# Reading a minibinder interface on a cotton protein

The surface we are looking at has two neighboring parts. One is the exposed edge of a beta strand, with backbone groups free to make hydrogen bonds. The other is a patch of mostly hydrophobic side chains. Both belong to our target, an AMP-activated protein kinase glycogen-binding domain-containing protein from Gossypium, the cotton genus.

Here is the target sequence: MMQIRNHPLVQKSTHYKDFHQEQKRAVMITWCFGGKRVAITGSWENWKTIEPLHSLGKDFIIIKMLPFGVYHYQFIVDELRRYAPNLPCEFDESGNAYNILDLHVFLNFVFHLDCRFIKQR

And here is the starting minibinder, 88 residues long: MSLEELEKIDASKLSDEELSDIIKELAKDGINIEVDPKGGIFSATFTTNPKNFTEENIKKILQIMKILHDVAEKNGADEFRVTIKLIQ

Modelled complex:
């Protein structure tokens, strides 16, 4: 009989309110392909939540604090499931596409976001 | 300053003095914002302690970021640039 023990040191580390506890990394996730209402869902909460993105001109943005790890996610754009083809992605057996977010743990506590304005006015 | 109060702000009618007051109020929450409107690049730098980077405060940061974006657009900027620094 063979048994592999997993220590639960990192389980339950999805609490966003405890950033300082886990050296969580800030990440900005953007959608730049239009729509009126854009939201995101992902493996960081086992696909349980749908979070709206904030509009900034033509773009949609969310900032998340996530522990080190690899996550899969999808956008929900005007109630349709979509993926951002300009970001890392993969396909499941059924042909559904998911974006991938791979976060490293040994970066500084400075997060730079450059949002192109926007403008064509 | 509460998220609900921030959500009621209409950036198209916001004066520079009112924006300055909002920034001062957010500093009381540990969210420090420096704005540089010069040239074609409207820059906003957010500085906060990592322990203050809570879900509630992230929502406030995103809301004030939207307000600043709209101010930058009203002022004719070519680019809106954001930096977030988590400093202990």
């Amino acid at each position: 009989m063979m048994q592999i023990r997993n220590h639960p040191l990192v389980q339950k580390s999805t609490h966003y309110k405890d950033f300082h506890q886990e050296q969580k990394r800030a990440v900005m996730i953007t959608w730049c392909f239009g729509g009126k209402r854009v939201a995101i869902t992902g493996s960081w909460e086992n696909w349980k939540t749908i979070e709206p993105l904030h509009s900034l001109g033509k773009d949609f943005i969310i900032i998340k604090m996530l522990p080190f790890g690899v996550y899969h996610y999808q956008f929900i754009v005007d109630e349709l499931r979509r993926y951002a083809p300009n970001l890392p992605c993969e396909f499941d057996e059924s042909g559904n596409a998911y974006n991938i977010l791979d976060l490293h743990v040994f970066l500084n506590f400075v997060f730079h976001l450059d949002c192109r304005f926007i403008k064509q006015r | 300053m509460s998220l609900e109060e921030l959500e009621k702000i209409d950036a198209s009618k916001l004066s520079d003095e009112e924006l300055s007051d909002i920034i001062k109020e957010l500093a009381k929450d540990g969210i420090n914002i420096e704005v540089d409107p010069k040239g074609g690049i409207f820059s906003a730098t957010f500085t906060t302690n990592p322990k203050n980077f809570t879900e509630e405060n992230i929502k406030k940061i995103l809301q004030i970021m939207k307000i600043l974006h709209d101010v930058a657009e009203k002022n004719g900027a070519d680019e809106f640039r954001v930096t977030i620094k988590l400093i202990q």

Nothing here is measured; the structures and all effects on binding are computed predictions.

The binder's third strand, around positions 80 to 86, pairs with the target's strand from C115 back to F109. Its third helix lies across the target's H54, L56, I63 and M65 and reaches F117. Both chains have an I61 and an M65, so I will say whose I mean. Each step makes one or more mutations in the best binder so far, which I call the working design, and is judged against it.

## The helix and the paired strand

We begin with H69I and V82F together. H69, in the helix, rests against the target's L56 and F117 and hydrogen bonds to the backbone of G57. V82 pairs its backbone with the target's L113 and touches that side chain. What these mutations do, basically, is reduce predicted binding, so we keep the starting design. The complex cannot be placed reliably, which leaves no new contacts to read. A lost hydrogen bond or a crowded phenylalanine could be responsible, but we cannot separate them.

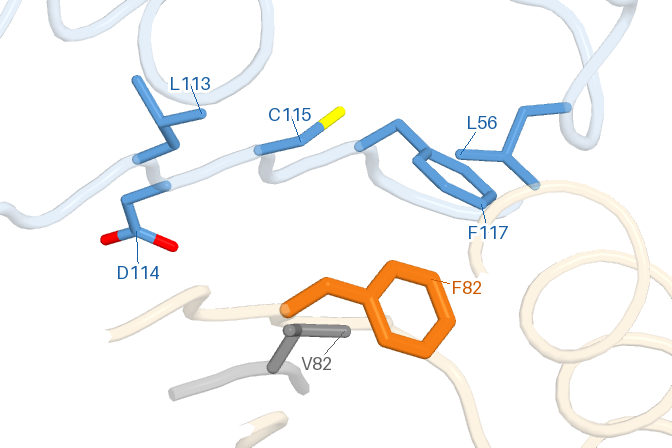
V82F is shown near target L56, L113, C115 and F117, with the old side chain gray, the new one orange and the target's residues blue. Each close-up shows one of several predicted models, with close polar atoms joined by dashes; the text counts only contacts that most of the models share.

Next is I58L, at a helix position that sits against the target's I63 and M65. Now, when it comes to I58L, predicted binding gets worse, and the mutation is dropped. Again the binding geometry is uncertain. Leucine is the same size as isoleucine, so the position of the branch may matter here.

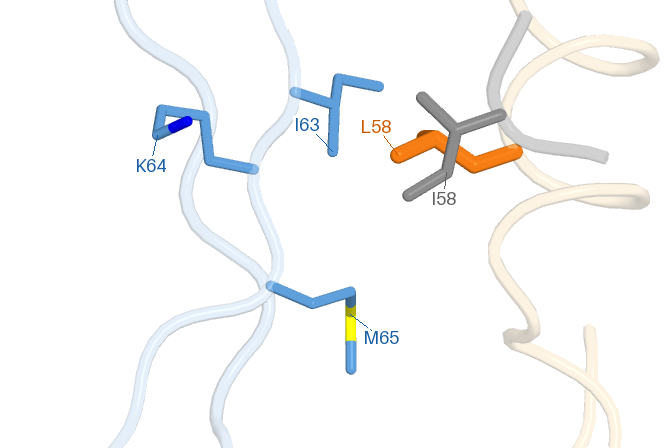
I58L is shown with target I63, K64 and M65.

E79R reverses a charge at the start of the binder's strand, where the glutamate only grazes the target's C115, R116 and F117. The computed call is improved binding, and this becomes the working design. The arginine forms a salt bridge with the target's D114. It also lies near the positive R116, but the attraction apparently outweighs that repulsion.

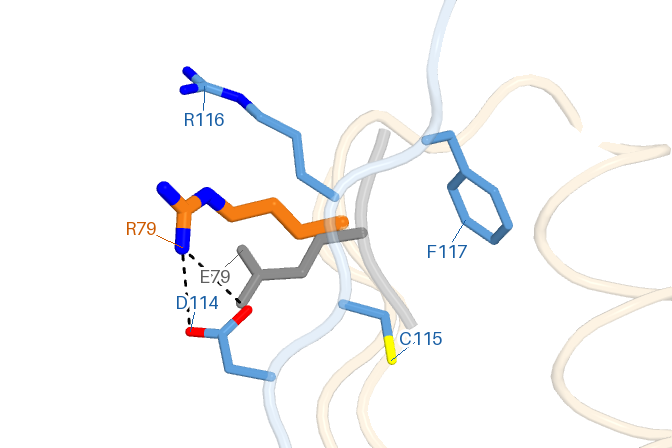
E79R is shown with target D114, C115, R116 and F117.

One residue earlier, in a loop, we have D78E. The aspartate makes a backbone hydrogen bond with the target's F117 and a salt bridge with K119. When D78E is modeled, the complex is about as stable as before, so D78 stays. Glutamate keeps the backbone bond and loses the salt bridge, which suggests that this charge pair contributes little.

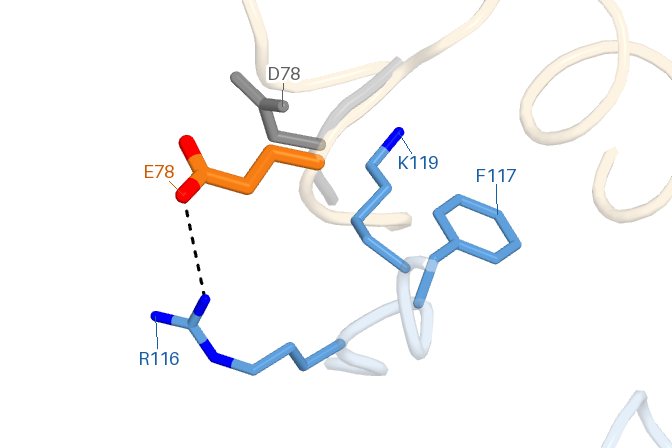
D78E is shown with target R116, F117 and K119.

The next step combines F53M and R81K. F53, in a loop, covers the target's A26, I63 and M65, while R81, on the strand, leans on D114 and forms a salt bridge with it. What this pair does is boost predicted binding, and both mutations are carried forward. M53 touches only the target's M65, and K81 touches D114 without the salt bridge. These contacts do not explain the gain, and neither mutation can take the credit alone.

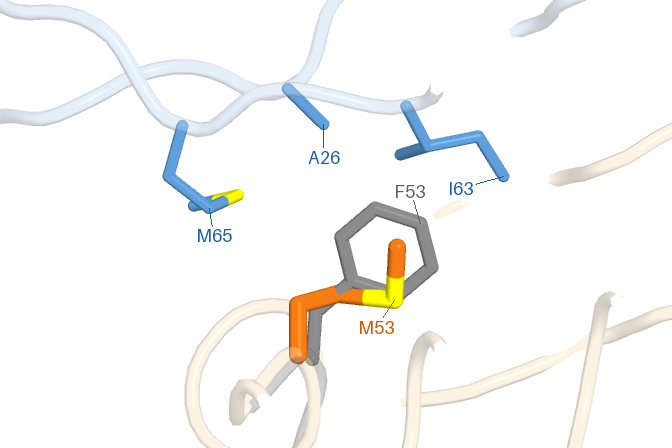
F53M is shown with target A26, I63 and M65.

## Along the strand edge

K81L replaces that new lysine, which lies against the target's D114. When it comes to K81L, predicted binding stays about where it was, and we keep the lysine. Leucine touches D114 too, so a positive charge here seems dispensable, perhaps because the binder's R79 already offers one.

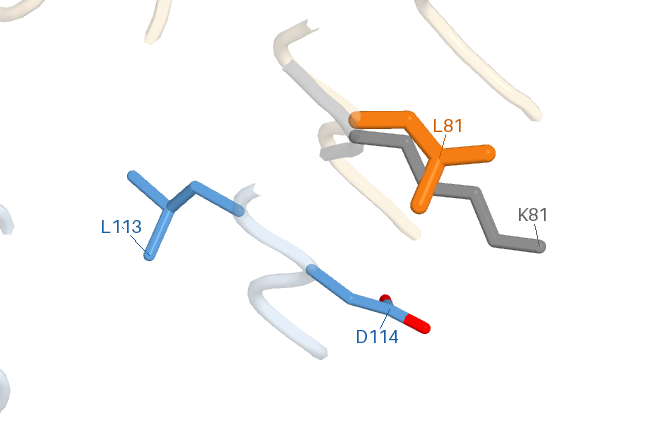
K81L is shown with target L113 and D114.

Toward the far end of the strand comes L86T. The leucine pairs its backbone with the target's F109 and nestles against F109 and F111. The prediction for this mutation is essentially unchanged binding, and it is not kept. Threonine touches the target's R25 and gives up the backbone bond. The binder's I84 trades F111 for I63, its M53 gains A26, and its M65 loses the target's L56 and I61. The gains and losses may roughly cancel.

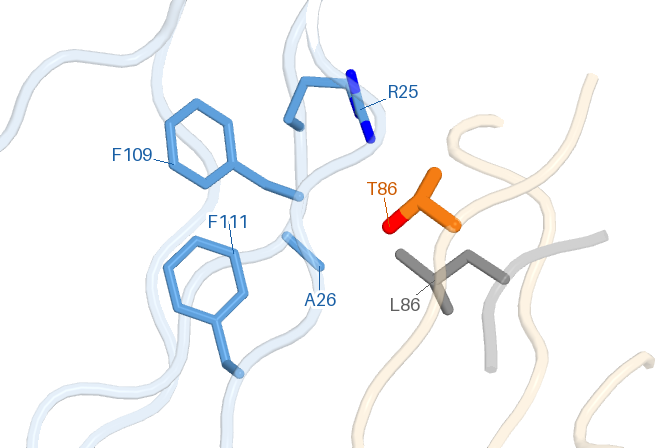
L86T is shown with target R25, A26, F109 and F111.

V82A trims the valine that meets the target's L113 through both backbone and side chain. When V82A is modeled, the stability of the complex is little affected, and valine stays. The backbone bond survives, although the side-chain contact goes and the binder's M65 loses the target's I61. The backbone may be doing most of the work at this position.

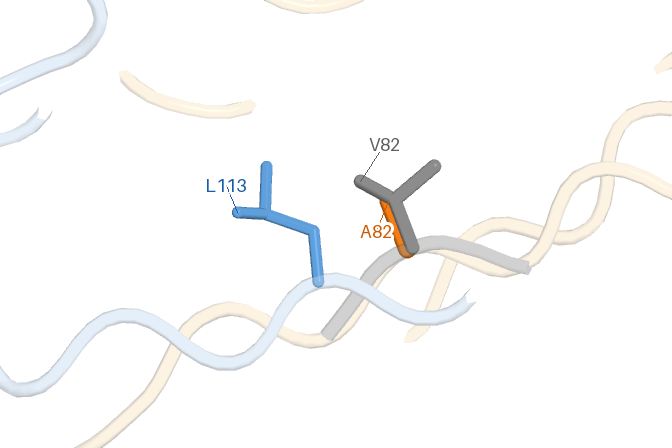
V82A is shown with target L113.

I84Y puts an aromatic ring where isoleucine hydrogen bonds to the backbone of the target's F111 and presses against its side chain. What I84Y does, basically, is weaken predicted binding, so it is set aside. Tyrosine preserves those contacts, but others shift. The binder's L86 leaves F111 for R25, its M65 loses L56, and its M53 gains A26. A plausible reading is that a large side chain with a polar tip fits this hydrophobic spot poorly.

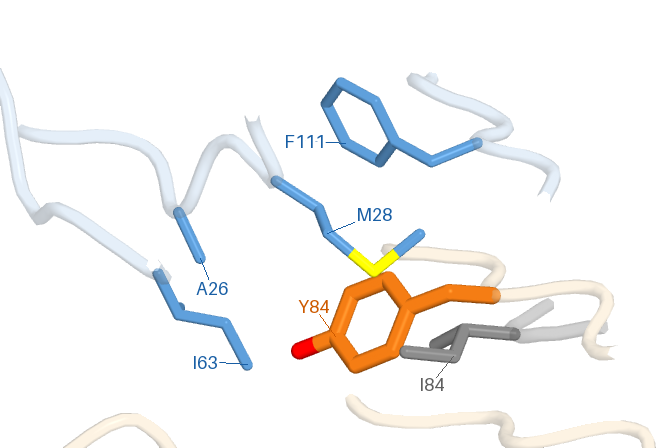
I84Y is shown with target A26, M28, I63 and F111.

Now we take M65I with L86F. The binder's M65 reaches from the helix to the target's L56 and I61, and L86 lies on F109 and F111. With this pair, predicted binding gets worse, and neither is kept. I65 reaches only L56. F86 holds the backbone bond and touches A26 and F111, while the binder's I84 loses its packing on F111 and M53 gains A26. The ring may crowd its neighbor, although the shorter reach at 65 could also be the cause.

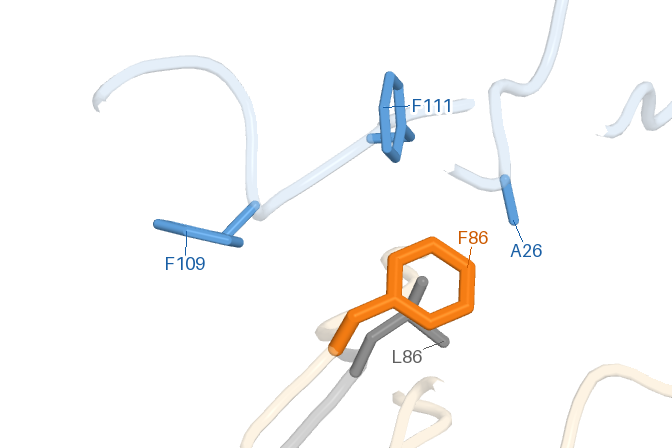
L86F is shown with target A26, F109 and F111.

## The connecting loop and the strand's tip

D78E comes up again, now in a working design where the aspartate makes only its backbone bond to the target's F117. The computed call is about the same binding, so D78 remains. Glutamate makes that bond too, as we might expect of a contact that uses no side-chain atoms.

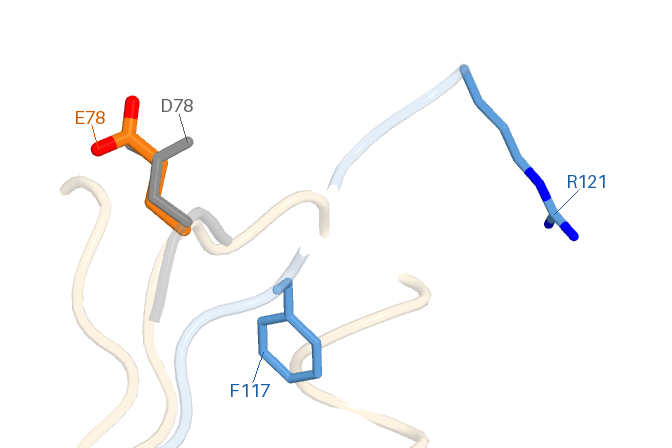
D78E is shown with target F117 and R121.

I61S and A77S introduce two serines. The binder's I61, in the helix, only brushes the target's I63, and A77, in the loop, rests on F117. When the pair is modeled, the complex is destabilized, and both are dropped. S61 has no consistent target contact, and S77 just skims F117 and K119, though the binder's L86 gains A26. Looser packing on F117 may be the cost, or I61 may be needed to support the binder's own fold.

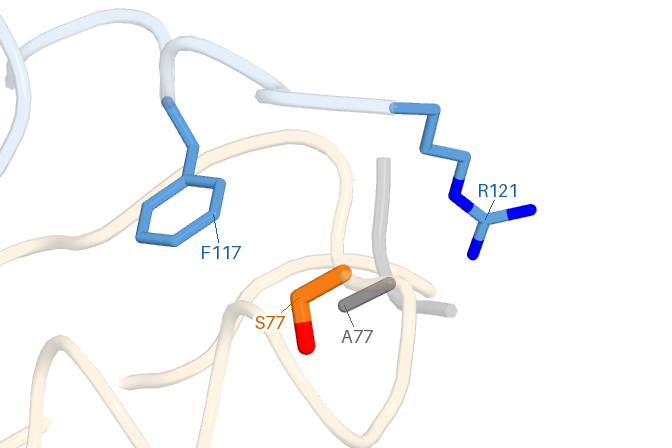
A77S is shown with target F117 and R121.

D78N removes the charge from the loop residue whose backbone bonds to the target's F117. What D78N does is leave predicted binding much as it was, and it is not adopted. That bond persists, and the binder's L62 picks up a backbone hydrogen bond to the target's H54. Aspartate, glutamate and asparagine fare alike, so charge at 78 appears to matter little.

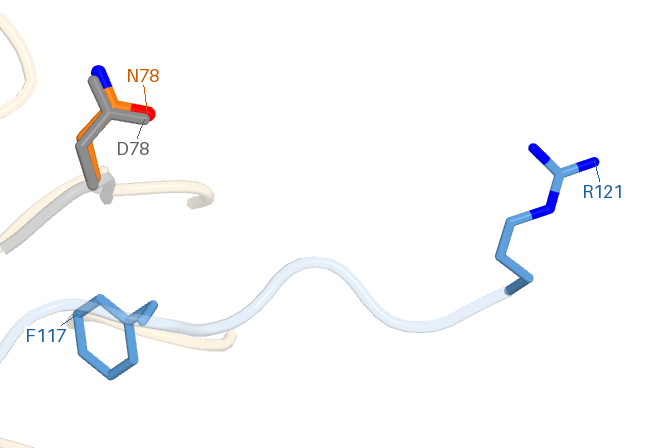
D78N is shown with target F117 and R121.

L86V shortens the leucine lying against the target's F109 and F111. Now, when it comes to L86V, predicted binding gets better, and valine joins the working design. It keeps the backbone bond to F109 and settles against the target's A26. Valine favors strands and may fit this site more neatly. Threonine has a similar shape but brings no gain, which suggests that being nonpolar matters as well.

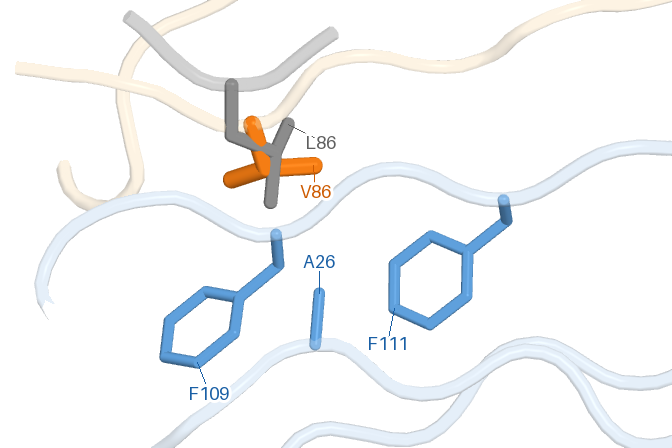
L86V is shown with target A26, F109 and F111.

## The helix face and its neighbors

Next come P50L and M65L. P50, in a loop, is in faint contact with the target's M65, while the binder's own M65 lies on the target's L56 and I61. The prediction is roughly unchanged binding, so the working design stands. L50 now rests on the target's M65, as does the binder's I58, and F80 gains the target's C115. L65, however, hardly reaches methionine's former partners. Closer packing in one place may offset looser packing in another.

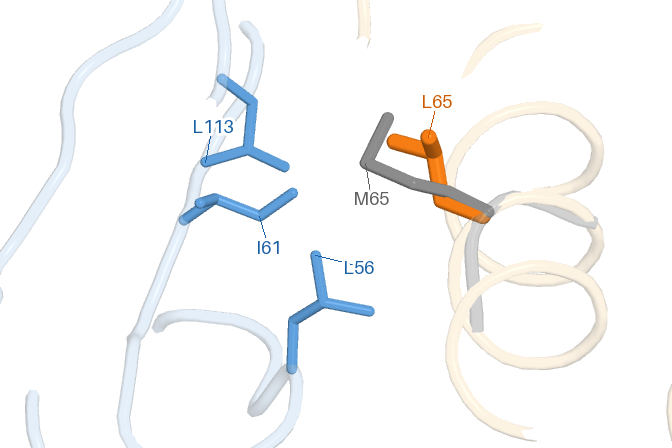
The binder's M65L is shown with target L56, I61 and L113.

M65L is then paired with K66R. The methionine contacts the target's L56 and I61, and the neighboring lysine only grazes L56. When these mutations are modeled, the complex is about equally stable, and neither is retained. L65 turns to the target's L113, and R66 lightly brushes H54 and L56. The leucine seems to exchange one hydrophobic partner for another, with the arginine staying peripheral.

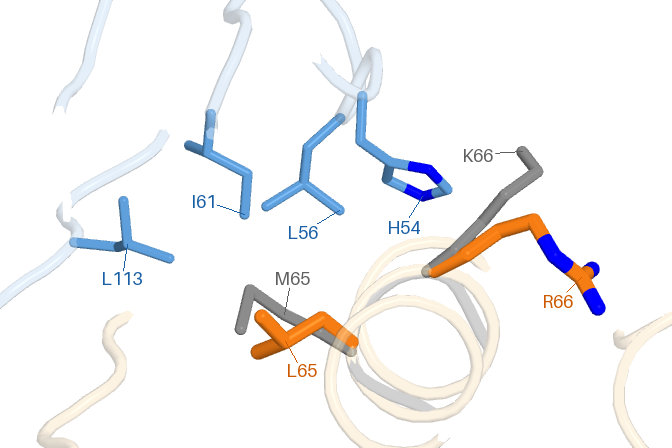
The binder's M65L and K66R are shown with target H54, L56, I61 and L113.

Another step joins that same M65L with A77L. The alanine touches the target's F117 and hydrogen bonds through its backbone to K119. What this combination does, basically, is leave predicted binding where it was, and we move on without it. L65 only skims the target's L56 and I61, and L77 keeps the K119 bond but loses F117. Meanwhile the binder's H69 and F80 both gain the target's C115, which may compensate.

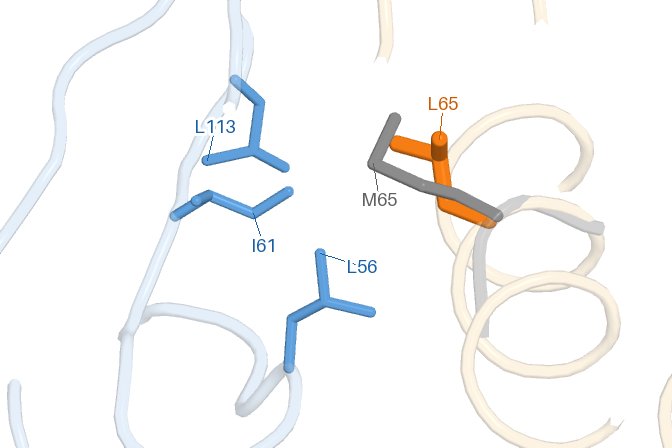
The binder's M65L is shown beside target L56, I61 and L113.

On the strand, K85M changes a lysine that lies along the target's V110. When it comes to K85M, predicted binding holds about steady, and lysine stays. Methionine makes the same contact, so the lysine's hydrocarbon stem probably matters more here than its charge.

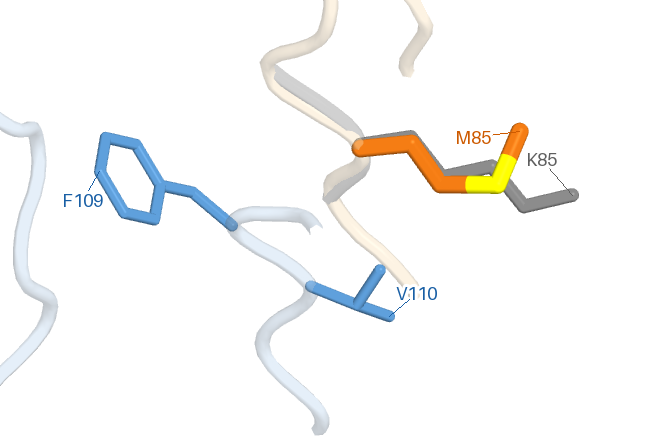
K85M is shown with target F109 and V110.

L62R and I84E place a charge in the helix and another in the strand. L62 sits among the target's H54, I61 and I63, and I84 meets F111 through backbone and side chain. The computed call is greatly weakened binding, and both are discarded. R62 retains only H54. E84 forms a salt bridge with the target's R25 and still touches F111, but its backbone bond is gone. So are the hydrogen bonds from the binder's T83 to H112 and from A77 to K119, and the binder's M65 moves from L56 to M28. Charges in this hydrophobic region probably cost more than the salt bridge and some new packing repay, though we cannot divide the loss between the mutations.

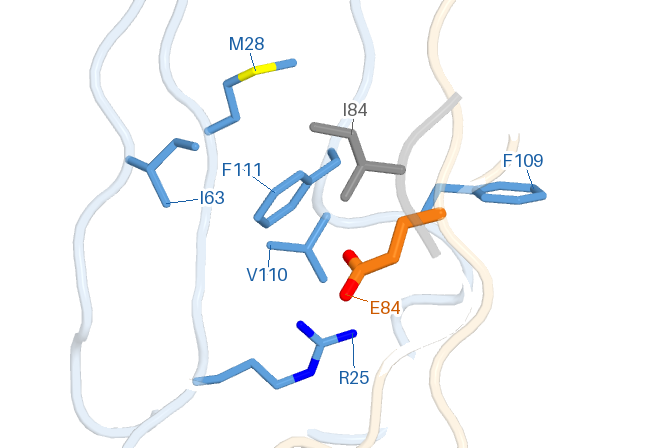
I84E is shown with target R25, M28, I63, F109 and F111.

## The whole interface

The best design overall carries F53M, E79R, R81K and L86V. It is predicted to bind far better than the starting design, and its interface is modeled with confidence.

Here is its sequence: MSLEELEKIDASKLSDEELSDIIKELAKDGINIEVDPKGGIFSATFTTNPKNMTEENIKKILQIMKILHDVAEKNGADRFKVTIKVIQ

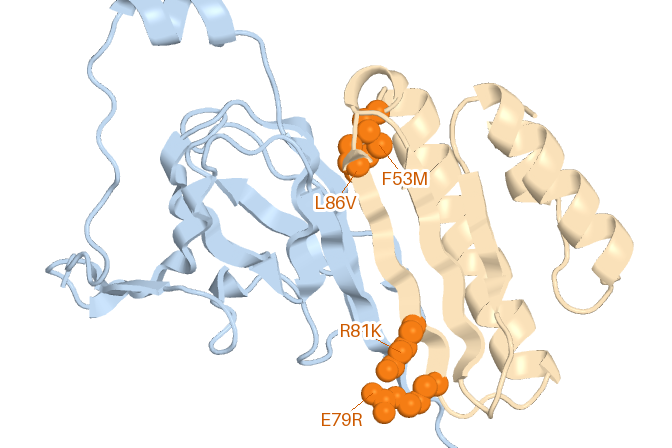
The whole final complex is shown with the target pale blue, the binder pale orange and the side chains that differ from the start as orange spheres.

So what does this target want? The predictions favor a binder strand whose positions 80, 82, 84 and 86 pair with the backbone of the target's C115, L113, F111 and F109. Along that strand they favor arginine at 79, within reach of the target's D114, and compact, branched, nonpolar side chains farther on: isoleucine at 84 and valine at 86. Binder positions 78, 81 and 85 each tolerate losing their charge, and 82 tolerates alanine.

Over the hydrophobic patch, the predictions favor keeping the binder's I58 and L62 against the target's I63, with methionine or leucine at binder position 65. The binder's H69, A72, E73, A77 and F80 gather around the target's F117. Methionine at 53 is favored in combination with lysine at 81.

The predictions argue against leucine at 58 and tyrosine at 84. With less certainty about which mutation is responsible, they also disfavor H69I with V82F, M65I with L86F, and serines at 61 and 77. The strongest predicted warning is against charging binder positions 62 and 84 together, even when a salt bridge is on offer.